Mutating an antibody Fv against a Bacillus ArsR/SmtB regulator

The target is a metalloregulator ArsR/SmtB family transcription factor from Bacillus.

Target sequence: MKEMYEEITEVLKVLAHPIRLSLVEIMRKKGPTNATTMYGNLQMPQSTISRHLFKLRVAKIITGTRKGLEVFYEITENRTKAILSSLI

Starting Fv, numbered sequentially along each chain: VH: QVQLVQSGAEVKKPGASVKVSCKASGYTFTFYSINWVRQAPGQGLEWMGDIDARDGYTQYDKKFQGRVTMTRDTSISTAYMELSRLRSDDTAVYYCARFVDYKLLKNYLDVWGQGTTVTVSS VL: DIQMTQSPSFLSASVGDRVTITCRASQGINNVLAWYQQKPEKAPKRLIYAASNLESGVPSRFSGSGSGTEFTLTISSLQPEDFATYYCQQLYSTPLTFGQGTKLEIK

All structures and binding effects here are computed predictions, not laboratory measurements.

1. The first variant is heavy-chain D101→G / light-chain Y92→K. D101 has no consistent partner, while Y92 rests against target Y39 and hydrogen-bonds to target Q46. The pair is predicted to strengthen binding and becomes the working design. G101 grazes target L42 and Q43, and K92 keeps the backbone hydrogen bond to Q46 but leaves Y39. Heavy-chain Y102 also comes away from target P18 and I19. These contacts don't explain the gain, though removing an unpaired carboxylate near the interface may help.

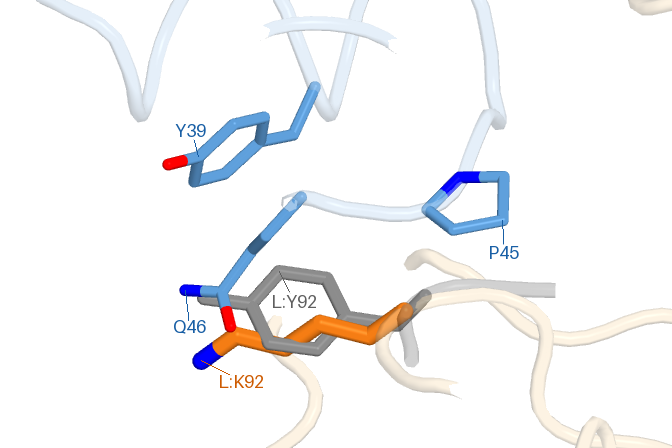
Light-chain Y92→K is shown with the old side chain gray, the new one orange, and target Y39, P45 and Q46 blue. Throughout, dashed lines are the polar contacts of just the one model drawn; some don't hold up in repeat predictions, and the text doesn't count them.

2. In heavy-chain F31→N / light-chain L91→R, the original phenylalanine sits against target P18, and the leucine brushes target Q43, M44 and P45. Predicted binding strengthens, so both mutations join the working design. N31 and R91 keep the same neighbors, while heavy-chain D52 gains a hydrogen bond to target H17 and heavy-chain R54 loses one to the target A16 backbone. Polar side chains may suit these spots better than hydrophobic ones, but neither mutation can be credited separately.

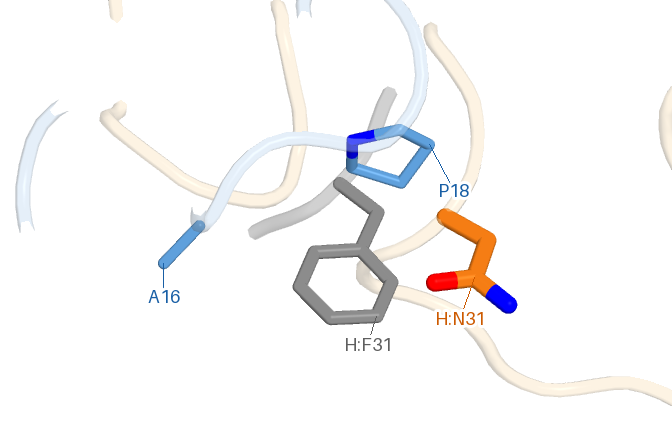
Heavy-chain F31→N appears beside target A16 and P18.

3. Next comes heavy-chain R54→L / light-chain V32→L. R54 lies against target H17, and V32 against target Y39 and Q43. This variant is predicted to weaken binding and is set aside. Both leucines keep those partners, so there is no obvious lost contact to blame. Possibly the surroundings of H17 prefer a polar neighbor, or the longer leucine fits less comfortably where valine sat.

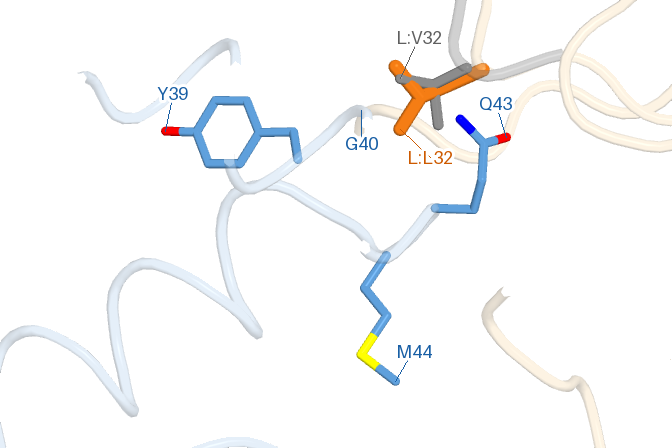
Light-chain V32→L is drawn with target Y39, G40, Q43 and M44.

4. Light-chain R91→K / S93→D changes two residues with only glancing contacts, R91 to target Q43, M44 and P45, and S93 to target P45 and Q46. The prediction is weaker binding, and the working design stands. Yet D93 forms hydrogen bonds to target Q46 and S47, and light-chain K92 adds one to Q46. Those bonds may not repay the cost of stripping water from a carboxylate, or lysine may be a poor substitute for arginine in supporting the loop.

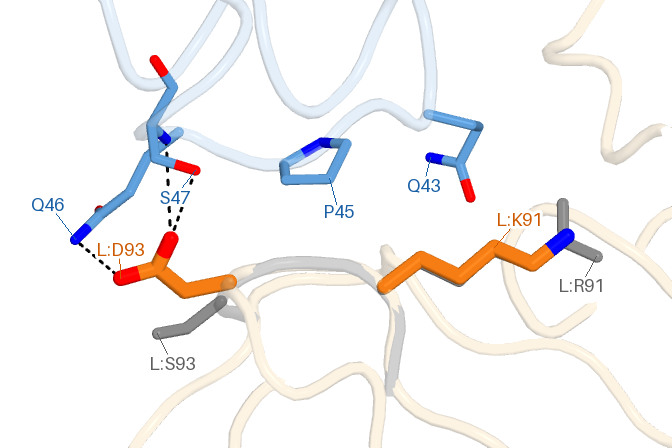
Light-chain R91→K / S93→D is shown near target Q43, P45, Q46 and S47.

5. Light-chain L33→W enlarges a CDR-L1 residue that only skims target Q43. It is predicted to weaken binding, so leucine stays. Tryptophan makes no more contact than leucine did, and light-chain N31 trades its side-chain hydrogen bond to Q43 for one from its backbone. The bulky ring probably nudges the loop without offering the target anything in return.

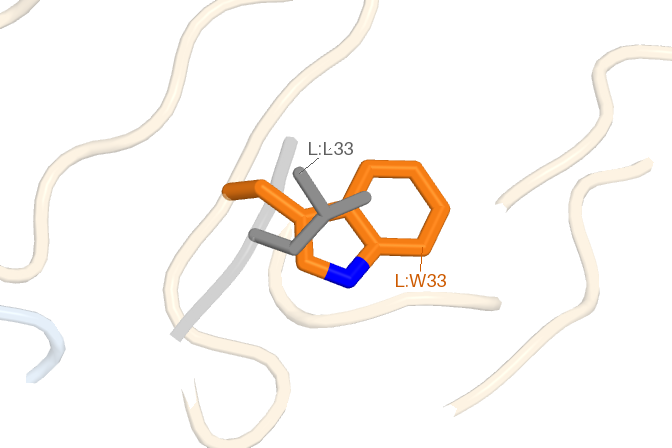
Light-chain L33→W is shown with no target residue near enough to draw.

6. Heavy-chain D55→Q / light-chain T94→D replaces an aspartate that forms a salt bridge with target R51 and a threonine that leans on target P45. Predicted binding weakens sharply, and the variant is dropped. The complex cannot be modelled reliably, so its new contacts are unknown. Glutamine lacks the charge for a salt bridge, and aspartate is an unlikely partner for a nonpolar proline ring, so either could contribute.

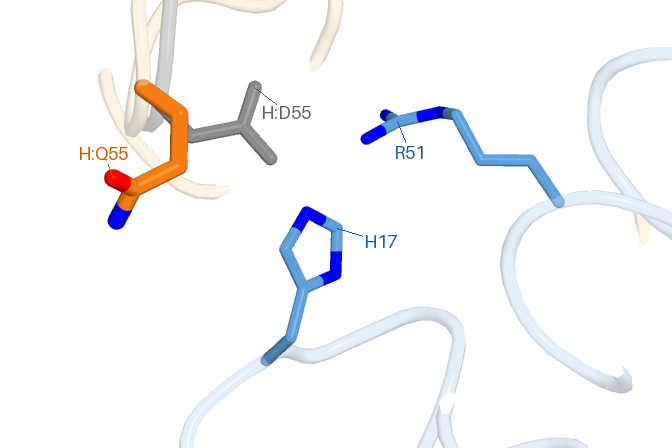
Heavy-chain D55→Q is overlaid on the earlier design's pose, with target H17 and R51.

7. Heavy-chain Q59→N shortens a CDR-H2 side chain that hydrogen-bonds to target S47 and T48. Binding is expected to weaken, and the working design keeps glutamine. N59 still lies near both residues but bonds to neither. Since the amide group is the same and only a methylene is missing, reach is the likely issue.

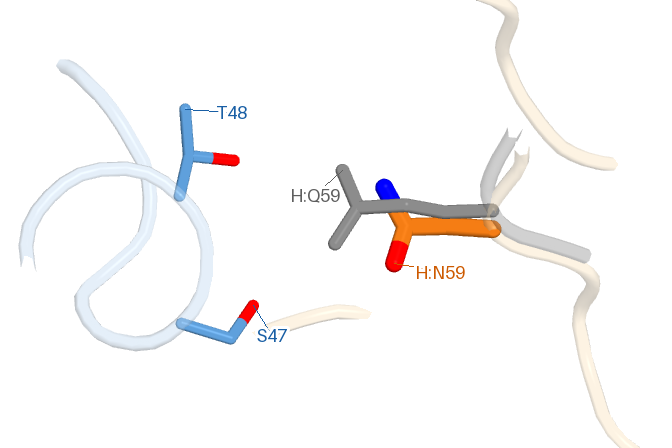
Heavy-chain Q59→N appears alongside target S47 and T48.

8. Heavy-chain S33→Y changes a CDR-H1 serine that has no regular contact with the target. The mutation is predicted to strengthen binding and is carried into the working design. Y33 nestles against target I19 and T48 and hydrogen-bonds to target R51 and H52. Heavy-chain R54 also regains its bond to the target A16 backbone, although light-chain V32 leaves target Y39. Tyrosine seems to fill space that serine cannot, giving the nonpolar groups a ring and the polar ones a hydroxyl.

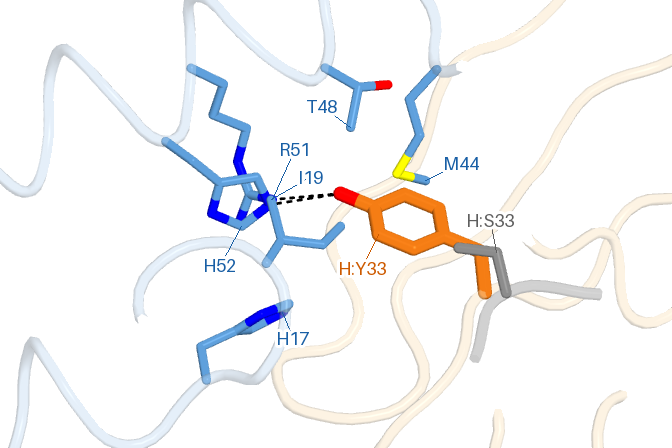
Heavy-chain S33→Y is drawn among target H17, I19, M44, T48, R51 and H52.

9. Heavy-chain D52→L / Y57→R alters two neighbors of target R51. D52 pairs with its charge and hydrogen-bonds to target H17, while Y57 lies against the arginine. The result is a large predicted weakening, and neither mutation is kept. No dependable bound arrangement emerges. A plausible reading is that leucine removes a countercharge from R51 just as the new arginine brings a repelling charge close.

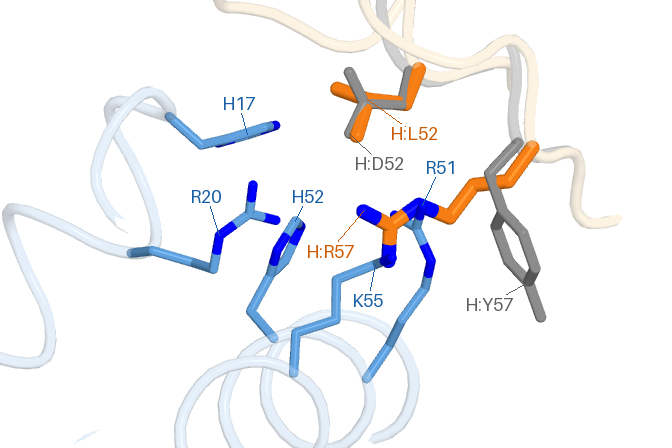
Heavy-chain D52→L / Y57→R is superimposed on the earlier design's pose, with target H17, R20, R51, H52 and K55.

10. Heavy-chain D52→I / Y57→W revisits the same aspartate, bonded to target H17 and R51, and the same tyrosine beside R51. This pair is also predicted to weaken binding greatly and is discarded. Its placement on the target is too uncertain to read contacts from. Because position 57 stays aromatic and uncharged here, suspicion falls on the lost carboxylate at 52, though tryptophan's bulk could matter too.

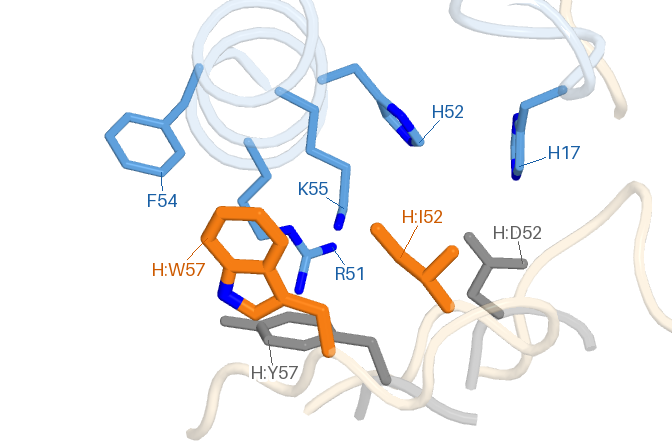
Heavy-chain D52→I / Y57→W is shown with target H17, R51, H52, F54 and K55.

11. In heavy-chain Y102→V / light-chain N31→D, the tyrosine being replaced only brushes target N41, L42 and Q43, and the asparagine hydrogen-bonds to Q43. Predicted binding is essentially unchanged, so the working design stays as it is. V102 settles against Q43 and D31 preserves the hydrogen bond. The ring at 102 looks dispensable, and aspartate can presumably accept a bond from glutamine much as asparagine can.

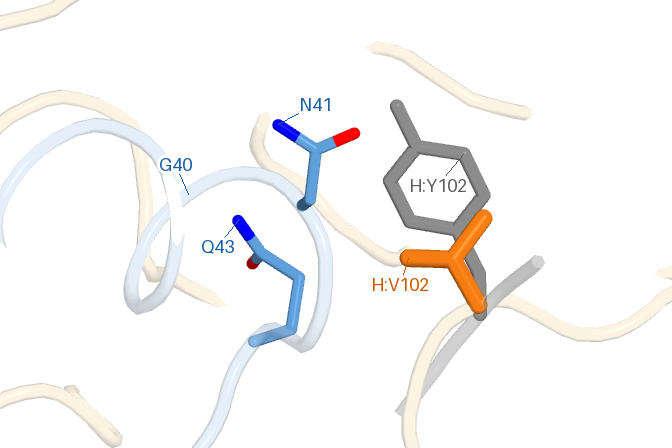
Heavy-chain Y102→V appears next to target G40, N41 and Q43.

12. Heavy-chain Y57→E / Y102→A removes one ring that rests on target R51 and another that grazes target N41, L42 and Q43. Modelled binding holds about level, and the variant is not adopted. E57 forms salt bridges with target R51 and K55, heavy-chain D55 gains one to K55, and A102 remains peripheral. The added charge pairing may simply offset the loss of aromatic surface.

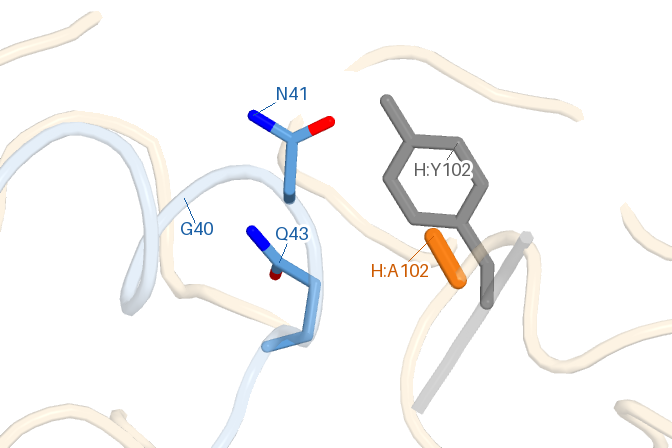
Heavy-chain Y102→A is drawn with target G40, N41 and Q43.

13. Heavy-chain D52→E / K103→T lengthens the acid that engages target H17 and R51 and replaces a lysine that just reaches target N41. Little changes in predicted binding, and the working design is retained. E52 keeps both the hydrogen bond and the salt bridge, while T103 skims target S22. Heavy-chain Y33 loses its bond to R51, but heavy-chain D55 picks up target K55. Set beside the leucine and isoleucine variants, this suggests that charge matters more than exact length at position 52.

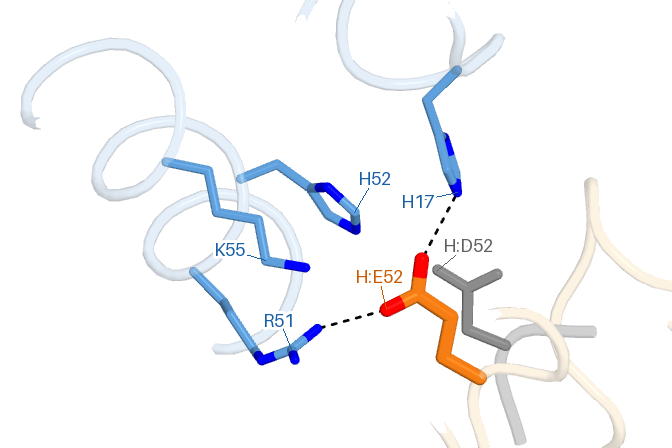
Heavy-chain D52→E is shown beside target H17, R51, H52 and K55.

14. Light-chain A50→T / R91→W acts around target Q43. A50 sits against it and bonds to it through the backbone, while R91 lightly contacts target Q43, M44 and P45. Binding is predicted to weaken substantially, so both mutations are left behind. T50 keeps alanine's contacts, W91 presses against Q43 and P45, and heavy-chain Y102 returns to target P18 and I19, but light-chain N31 loses its hydrogen bond to Q43. Crowding around Q43 is possible, although the contacts hardly account for so large a drop.

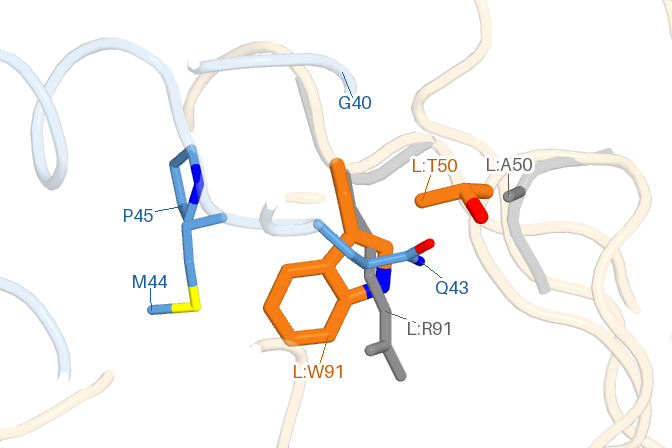
Light-chain A50→T / R91→W appears with target G40, Q43, M44 and P45.

15. Heavy-chain D55→N swaps the acid paired with target R51 for an amide of similar size. It is predicted to weaken binding, and aspartate stays. N55 loses the salt bridge and merely brushes target K55. Heavy-chain Y33 also loses its hydrogen bond to R51 and heavy-chain D52 lets go of target H17, though heavy-chain Q59 gains a bond to R51. The charge probably helps organize this whole cluster, which also fits the glutamine variant.

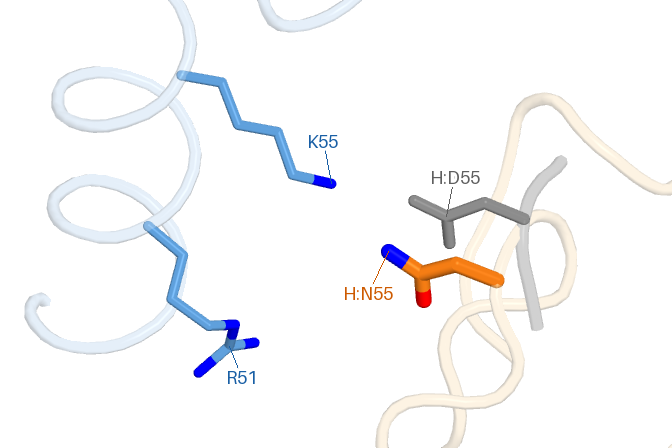
Heavy-chain D55→N is drawn near target R51 and K55.

The best design overall is variant 8, which carries heavy-chain F31→N / S33→Y / D101→G and light-chain L91→R / Y92→K. It is predicted to bind far more strongly than the start, with a confidently modelled interface.

Final sequence: VH: QVQLVQSGAEVKKPGASVKVSCKASGYTFTNYYINWVRQAPGQGLEWMGDIDARDGYTQYDKKFQGRVTMTRDTSISTAYMELSRLRSDDTAVYYCARFVGYKLLKNYLDVWGQGTTVTVSS VL: DIQMTQSPSFLSASVGDRVTITCRASQGINNVLAWYQQKPEKAPKRLIYAASNLESGVPSRFSGSGSGTEFTLTISSLQPEDFATYYCQQRKSTPLTFGQGTKLEIK

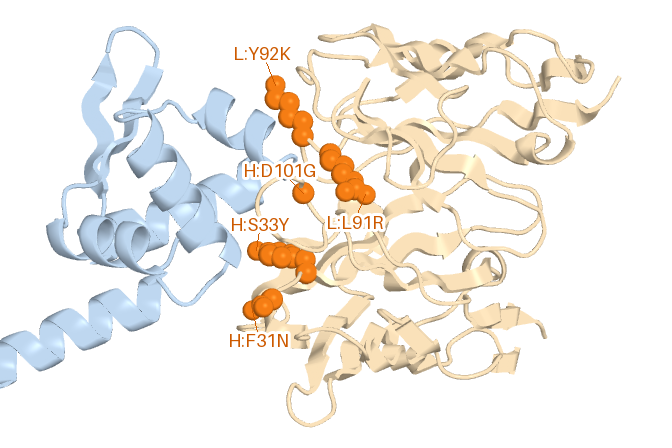
The whole final complex is shown with the target pale blue, the binder pale orange, and side chains that differ from the start as orange spheres.

For this target, the predictions favor acidic and aromatic side chains around its basic R51. That means a carboxylate at heavy-chain 52, where glutamate appears to serve as well as aspartate, and aspartate at heavy-chain 55. Tyrosine at heavy-chain 33, the only gain traced to a single mutation, links this cluster to target I19, T48 and H52. Heavy-chain 57 appears to accept tyrosine or glutamate, and heavy-chain 59 does better with glutamine's reach to target S47 and T48.

Along target Q43 to Q46, the predictions favor a hydrogen-bonding side chain at light-chain 31, compact residues at light-chain 32 and 50, and light-chain T94 and L96 against target P45. Light-chain K92 holds Q46 through its backbone. That lysine, light-chain R91 and heavy-chain N31 and G101 are supported only in pairs, while heavy-chain 102 and 103 look tolerant.

The predictions argue against neutralizing the acids facing target R51, shortening heavy-chain Q59, or adding bulk to the light chain near target Q43. Extra contacts alone are a poor guide, since several variants add them with no predicted gain in binding.